# Fitting nanobody loops to a DUF4430 surface

The target, a DUF4430 domain-containing protein from Methanotrichaceae, presents a chemically mixed site, with aromatic and aliphatic side chains lying among charged residues and loop backbone. A binder must cover the nonpolar parts without leaving buried polar groups short of partners. All structures and binding effects described here are computed, not measured.

Target sequence: MTAFVSINYGEDRIRHQKVQLASGATVLDALRASAEVVLATDEGACGHRGSMVTAIDGVARDIDRGWIFYIFERGDSGWRIPREMADGVEASDGMRIGWRLYNFRELGPMAAEGPLWSSRCASKVRTCSRLF

Starting nanobody: QVQLQESGGGLVQAGGSLRLSCAASGSNFNILLPGWYRQAPGKQRELVAAIFFPFFPYYANSVKGRFTISRDNAANTVYLQMNSLKPEDTAVYYCNVHEGDNVGDLKSYWGQGTQVTVSS

Backbone model:
Amino acid sequence: MTAFVSINYGEDRIRHQKVQLASGATVLDALRASAEVVLATDEGACGHRGSMVTAIDGVARDIDRGWIFYIFERGDSGWRIPREMADGVEASDGMRIGWRLYNFRELGPMAAEGPLWSSRCASKVRTCSRLF
Amino acid sequence: QVQLQESGGGLVQAGGSLRLSCAASGSNFNILLPGWYRQAPGKQRELVAAIFFPFFPYYANSVKGRFTISRDNAANTVYLQMNSLKPEDTAVYYCNVHEGDNVGDLKSYWGQGTQVTVSS
């Protein structure tokens, strides 16, 4: 199946990639097919044990910023923030996945903005593949 | 219509503790992006703590290590445990929550506020 991954590193650095995935692959699998990923294996302070993404392509979270993701599937009216970690969300054919290094200090309309690059990547598989 | 009821504020001596609660009443909605804000007289409202999806807590530097945000989904309630309170923590504290599935369609709800006063 095919998924579309966009990675917004902040500072106007956005990368788009089309990826081929096996049946049953997760959103985390899609990210790992697109980029070098660092995971935390123990979320201690959050109380949730699992795979939190802490760096993508050497760009690491810090106290003010963290990696969050959004999904957009056929029939959705907009980007969604899933209630599971990326390793708990199954990818679907044609799914669009946006990763954003988000500044937590400014909680404003984060949910209203989405991954900031959604219109550039959302509708065109070939275009997303060429934006590198 | 969703209503938020904050409670647990009051007067406390420096070094003391309080636990704030924010209960959603009359609704069976999924709380998303819960947060606590505070506003001291003459200052802008500031973010104190929030839970990003699904379990990623965030804290302002001024409260990190002293405050803990948590939630109870069965009770549809968000908490703020405040320890080692300082006079600088004196403010009206507001609960903020969101509802919805889509980023562009999230609806924000605010509590009416609860006063916290920390005496030196």

Numbering runs sequentially along each chain rather than following an antibody scheme. Every mutation is in the nanobody, and each round is compared with the parent sequence, the best design so far. The starting nanobody has no reliably predicted placement on the target.

## CDR3 and the CDR2 aromatics

Round 1 makes G104D in CDR3, and the predicted effect is positive. The nanobody now has a credible pose, although Asp104 only grazes target Val125. So little contact does not explain the gain; replacing a flexible glycine may instead restrict the loop's shape. The mutation enters the parent sequence.

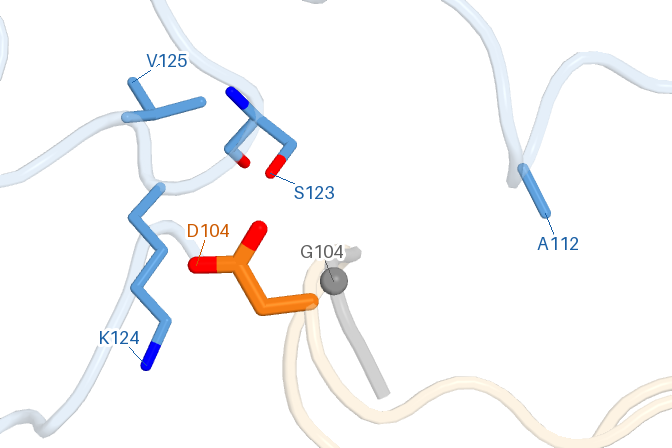
G104D near target Lys124 and Val125, with the old side chain gray, the new one orange and target residues blue. These views use one predicted model apiece and draw its polar contacts as dashes; the text goes by what most predictions agree on, which may be fewer bonds.

Round 2 combines F52Y and F53Y in CDR2, and the calculation disfavors the pair. In the parent, Phe52 lies against target Ile68, Tyr102, Phe104 and Met110, while Phe53 meets target Ile68, Tyr70, Ile81 and Pro82. The variant has no dependable pose. Added hydroxyls may be costly in such nonpolar surroundings, though either mutation could be responsible.

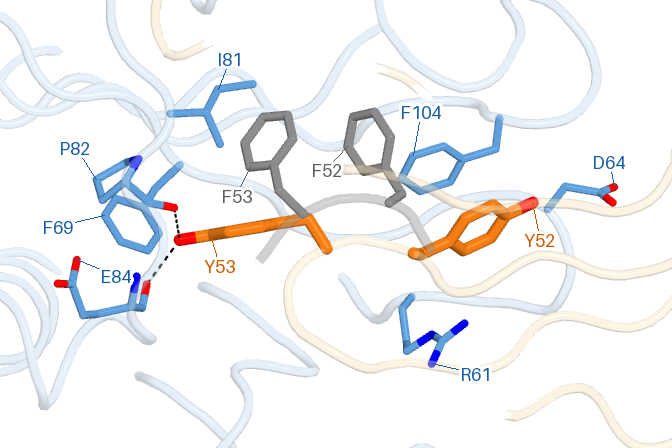
F52Y and F53Y with target Ile81, Pro82 and Phe104.

In round 3, L33V, F55L and N102L together score about level with the parent, which is retained. The nanobody binds in a different modelled pose. Val33 in CDR1 adds target Phe104 and Leu107 to its Met110 contact, while Leu55 keeps target His48 but leaves Cys46, Arg83 and Met85. Position 102 exchanges a hydrogen bond to target Ser77 for a backbone hydrogen bond with Asn8. Gains and losses apparently cancel.

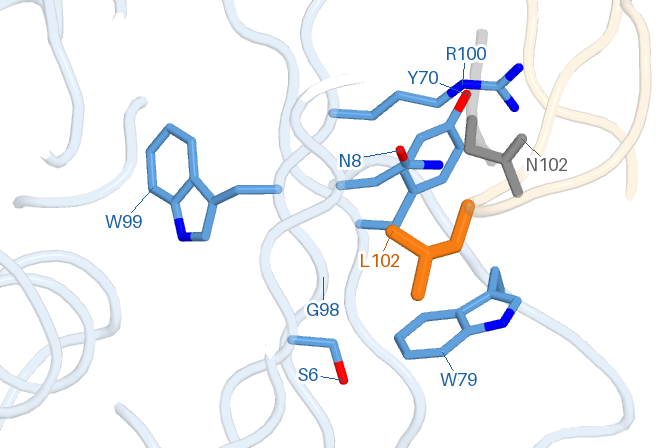
N102L near target Asn8, Trp79 and Gly98, with the old binder laid onto the new pose.

Round 4 tests F56D, and the modelled interface deteriorates sharply. Phe56 rests on target Met52, Arg61 and Phe104, but with aspartate no trustworthy pose remains. A short carboxylate probably cannot replace the ring's broad contact, even with an arginine nearby.

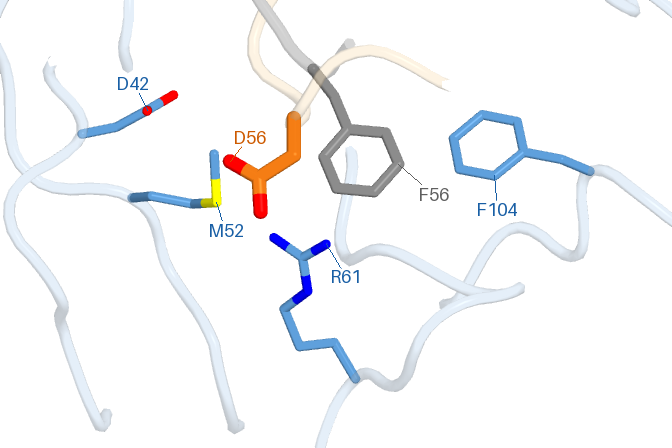
F56D beside target Met52, Arg61 and Phe104, with the variant laid onto the earlier pose.

## Around the target's Arg80–Met85 loop

Round 5 pairs L32I with F55Y and scores below the parent. Leu32 touches target Arg83 in the parent, and Phe55 covers target Cys46, His48, Arg83 and Met85. The variant cannot be placed with confidence, so contacts cannot show which mutation is at fault.

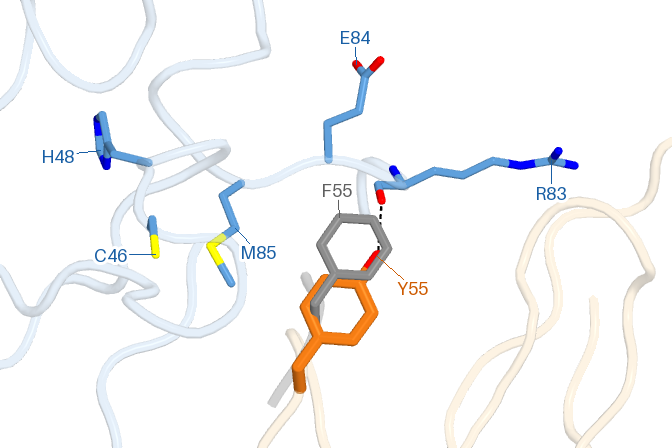
F55Y with target His48, Arg83 and Met85.

Round 6 introduces L32V and D101V, which are predicted to improve binding and are carried forward. Val32 only brushes target Ile81 and Arg83. In CDR3, Asp101 makes glancing contacts, whereas Val101 settles against target Arg80 and forms a backbone-to-backbone hydrogen bond with Ile81. Valine favors an extended backbone, which may encourage this pairing, but its contribution is not tested separately.

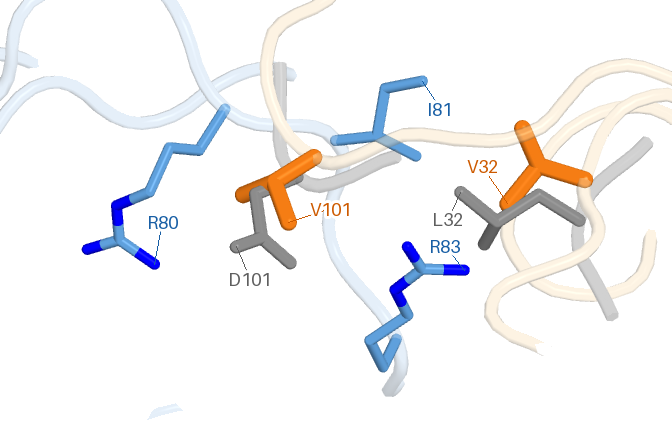
D101V and L32V beside target Arg80, Ile81 and Arg83.

With F56Y and N102Y in round 7, the modelled interface improves, and both join the parent sequence. Tyr56 retains the contacts with target Met52 and Ile68 and trades Phe104 for Met85. The nanobody's Tyr102 hydrogen-bonds to target Asp76, where asparagine bonds to Ser77, and extends its packing from Gly78 to Asp76 and Arg80. A ring with a polar tip plausibly suits both places, though the credit cannot be divided.

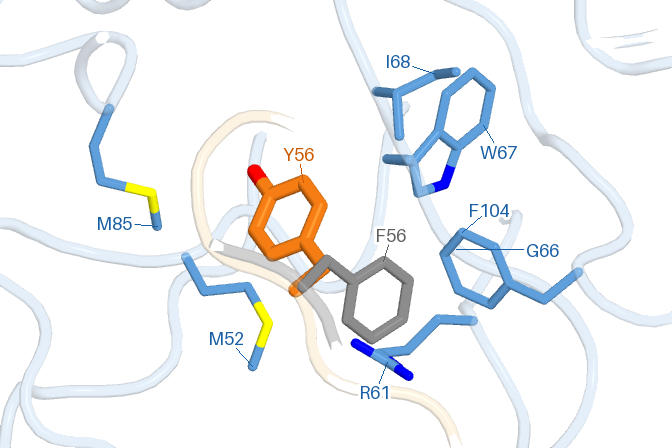
F56Y among target Met52, Trp67, Ile68 and Met85.

Round 8 brings together N30Q, F55Y and Y58I. The calculation favors the set, which becomes the new parent with a shifted pose. Tyr55 keeps target His48 and Met85, leaves Glu84 and gains a hydrogen bond to the Arg83 backbone. Ile58 holds target Phe104 but releases Arg105, and Gln30, like the asparagine, scarcely reaches target Arg83. The hydrogen bond may help, but F55Y also appears in the disfavored round 5, so its value may depend on the surrounding sequence.

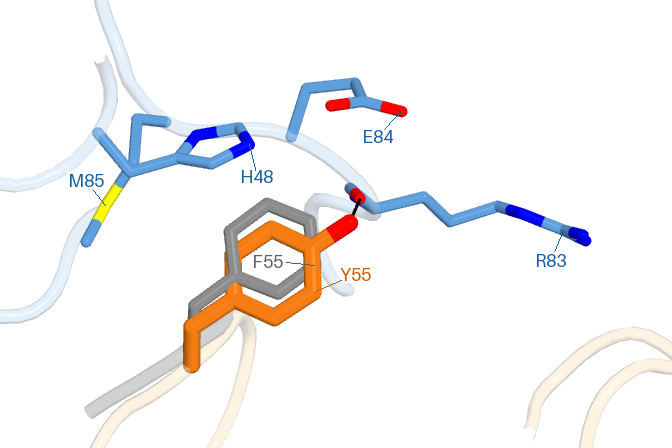
F55Y alongside target His48, Arg83, Glu84 and Met85.

## Positions 57 and 98 and their surroundings

Round 9 makes P57T, H98R and S108Q, and the predicted effect is negative. None of the original residues has a persistent target contact. Arg98 now hydrogen-bonds to the target's Gly108 backbone and meets Pro109, Thr57 grazes target Ala45, and Gln108 makes no lasting contact. As the pose shifts, however, Phe53 loses target Tyr70, Pro54 loses target Pro82, and Tyr55 loses target His48. These losses seem to outweigh the new contacts.

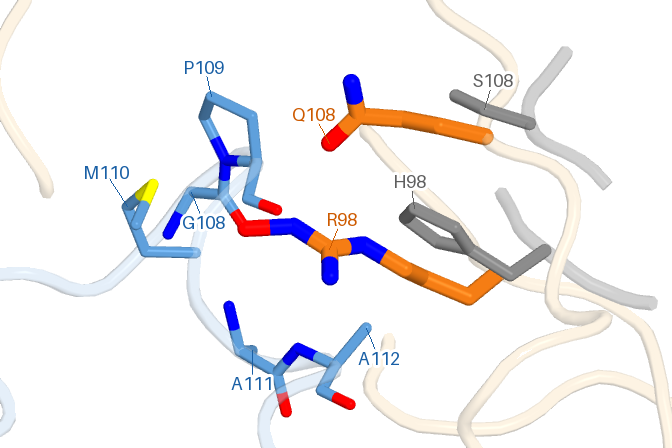
H98R and S108Q with target Gly108, Pro109 and Met110.

F52Y, P57T and H98R, combined in round 10, are predicted to impair binding. Tyr52 keeps the phenylalanine's partners, Thr57 stays clear of the target, and Arg98 skims target Met110 through Ala112. The pose shifts, CDR2 again loses target Tyr70 and Pro82, and Tyr55 gives up its hydrogen bond to target Arg83. The apparent cost lies beyond the mutated side chains.

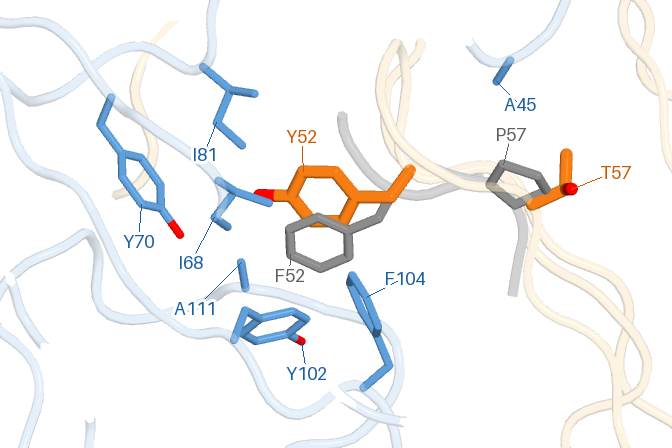
F52Y and P57T with target Ala45, Ile68, Tyr102 and Phe104.

Round 11 tests P57T alone, and it scores below the parent. Thr57 makes only a faint contact with target Ala45, yet the pose moves and Phe52 separates from target Ile68. Proline probably helps hold CDR2 in shape without needing to touch the target. This mutation may therefore account for part of the decline in rounds 9 and 10.

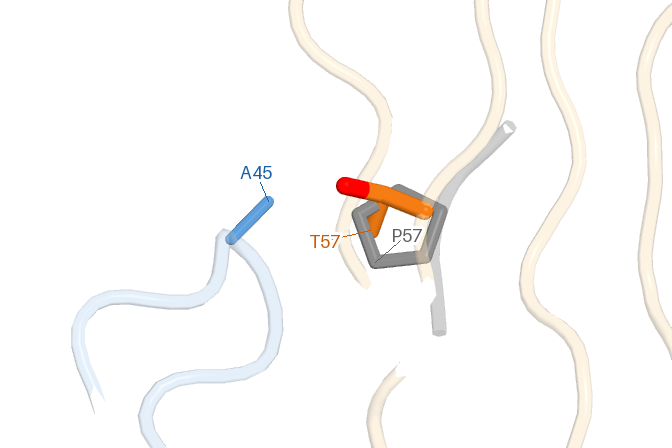
P57T near target Ala45.

Round 12 joins H98R to L106V, a combination the calculation disfavors. Arg98 hydrogen-bonds to the backbone of target Ala111, Ala112 and Gly114, but the shorter Val106 largely loses leucine's contact with target Ile81. Tyr56 also turns to target Arg61 and Phe104, giving up Ile68 and a hydrogen bond to the Trp67 backbone. The added hydrogen bonds evidently do not compensate for the other changes.

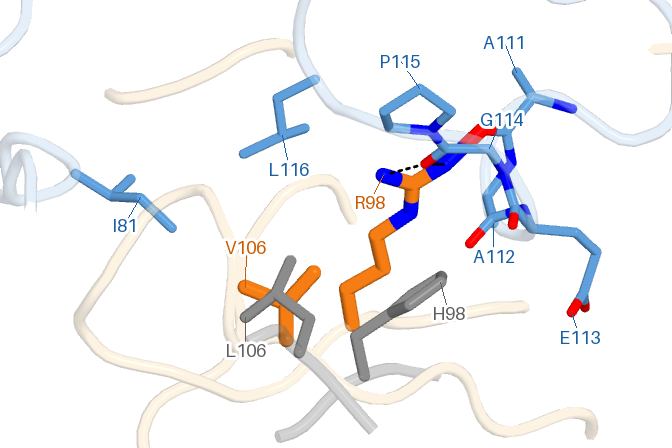
H98R and L106V with target Ile81, Ala111, Ala112 and Gly114.

## CDR2 and the surface around target Ile68 and Ile81

Y59W, in round 13, leaves predicted binding essentially unchanged and is not adopted. Neither ring makes sustained contact with the target, so the extra aromatic area probably goes unused. Tyr56 picks up target Phe104 without an evident benefit.

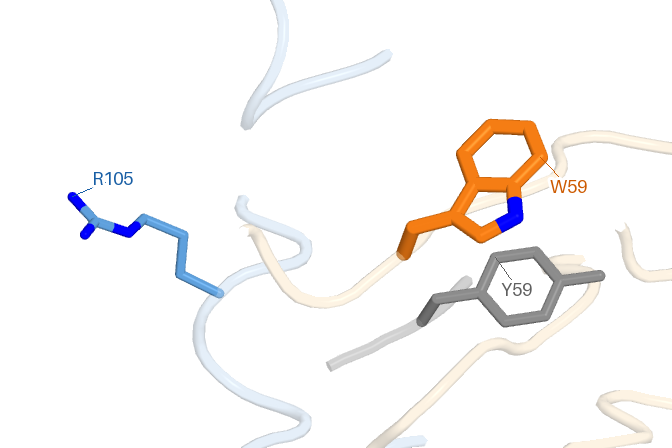
Y59W with target Arg105.

Round 14 applies F53L and Y55E, and the modelled interface deteriorates. In a shifted pose, Leu53 keeps target Ile81 and Pro82 but no longer reaches Ile68 or Tyr70. Glu55 has only marginal contact with target His48 and Met85 and lacks the hydrogen bond to Arg83. Both mutations remove a ring, and either loss of packing could matter.

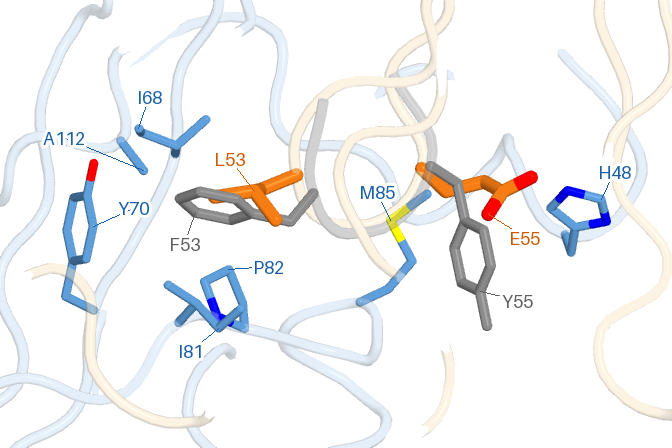
F53L and Y55E among target His48, Ile68, Tyr70, Ile81 and Met85.

In round 15, F52Y with H98R scores below the parent. Tyr52 retains target Ile68 and Phe104 but swaps the target's Tyr102 for Leu107, while Arg98 just reaches target Met110. Pro54 loses target Pro82 despite gains by neighboring CDR2 residues. Every variant containing F52Y or H98R is disfavored, although neither mutation is tested alone.

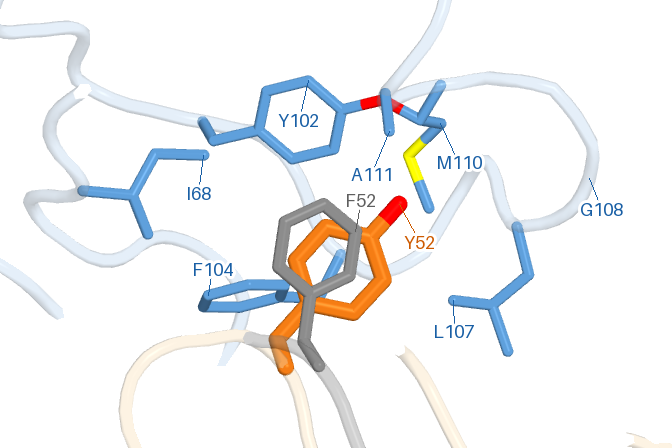
F52Y near target Ile68, Tyr102, Phe104 and Leu107.

Round 16 combines F53L and L106I, and the predicted effect is strongly negative. Ile106 preserves the contact with target Ile81, but Leu53 loses target Tyr70 and Pro82. The pose shifts, Pro54 also leaves target Pro82, and both Tyr55 and Tyr56 lose their hydrogen bonds to the target backbone. The smaller residue at 53 may unsettle the whole loop, though a contribution from L106I cannot be excluded.

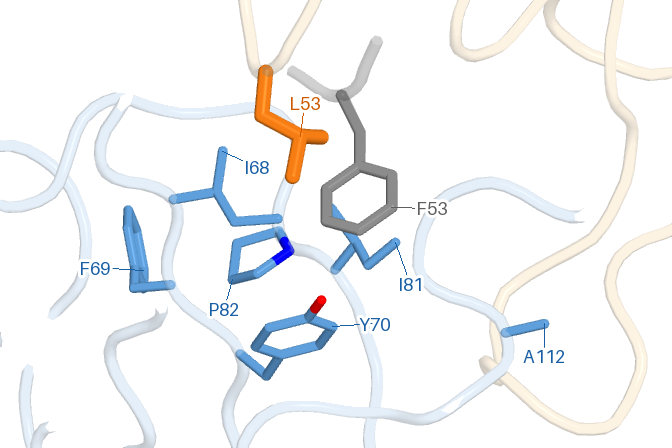
F53L with target Ile68, Tyr70, Ile81 and Pro82.

Q30N and F53L, in round 17, are predicted to impair binding severely. Asn30 gains a hydrogen bond to target Arg83, but Leu53 retains only target Ile81. In the shifted pose, Pro54 loses target Arg83, and the nanobody's Arg71 approaches that same positive charge. Each F53L variant loses target Tyr70 and is disfavored, suggesting that leucine cannot span this patch as phenylalanine does.

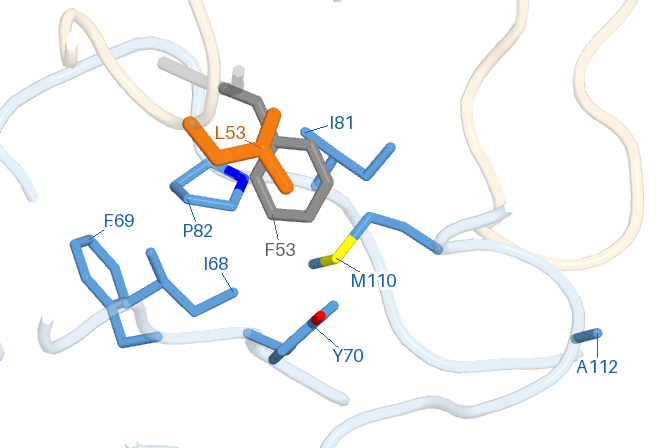
F53L beside target Ile68, Tyr70, Ile81 and Pro82.

## What this surface asks of a binder

The best design comes from round 8 and carries N30Q, L32V, F55Y, F56Y, Y58I, D101V, N102Y and G104D. It scores far above the starting nanobody and has a confidently predicted interface.

Final nanobody: QVQLQESGGGLVQAGGSLRLSCAASGSNFQIVLPGWYRQAPGKQRELVAAIFFPYYPIYANSVKGRFTISRDNAANTVYLQMNSLKPEDTAVYYCNVHEGVYVDDLKSYWGQGTQVTVSS

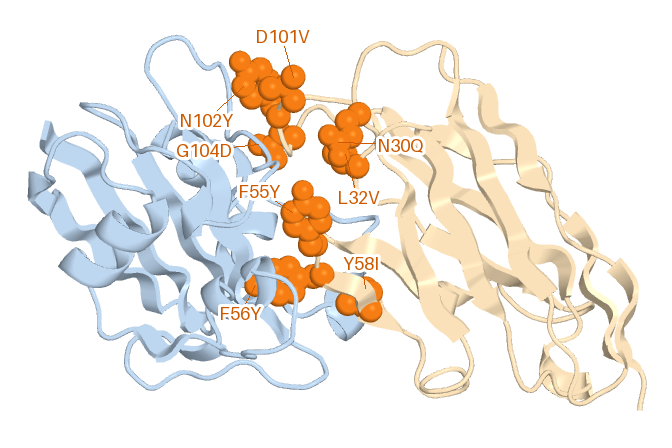
The final complex, with the target pale blue, the nanobody pale orange and side chains that differ from the start as orange spheres.

The predictions favor an aromatic CDR2. Phe52 covers target Ile68, Tyr102 and Phe104, Phe53 spans target Ile68, Tyr70, Ile81 and Pro82, and Pro54 lies along target Pro82 through Met85. Tyrosines at 55 and 56 combine packing, on target His48 and Met85 and on Met52 and Ile68 respectively, with hydrogen bonds to the target's Arg83 and Trp67 backbone. Pro57 appears to support this arrangement, and Ile58 adds nonpolar contact with target Phe104.

In CDR3, the favored design pairs the backbones of Val101 and Val103 with target Ile81 and Trp79. The nanobody's Tyr102 offers a ring to the target's Asp76–Arg80 loop and a hydrogen bond to Asp76. Leu106 and CDR1's Val32 provide aliphatic cover for target Ile81, while aspartate is preferred to glycine at 104, possibly for loop shape.

The clearest changes to avoid are aspartate at 56 and threonine at 57, each disfavored on its own. Evidence from combined mutations also argues against tyrosine at 52, leucine or tyrosine at 53, glutamate at 55, arginine at 98 and β-branched residues at 106. Overall, the calculations favor keeping the CDR2 rings seated over adding hydrogen bonds at the edge of the site.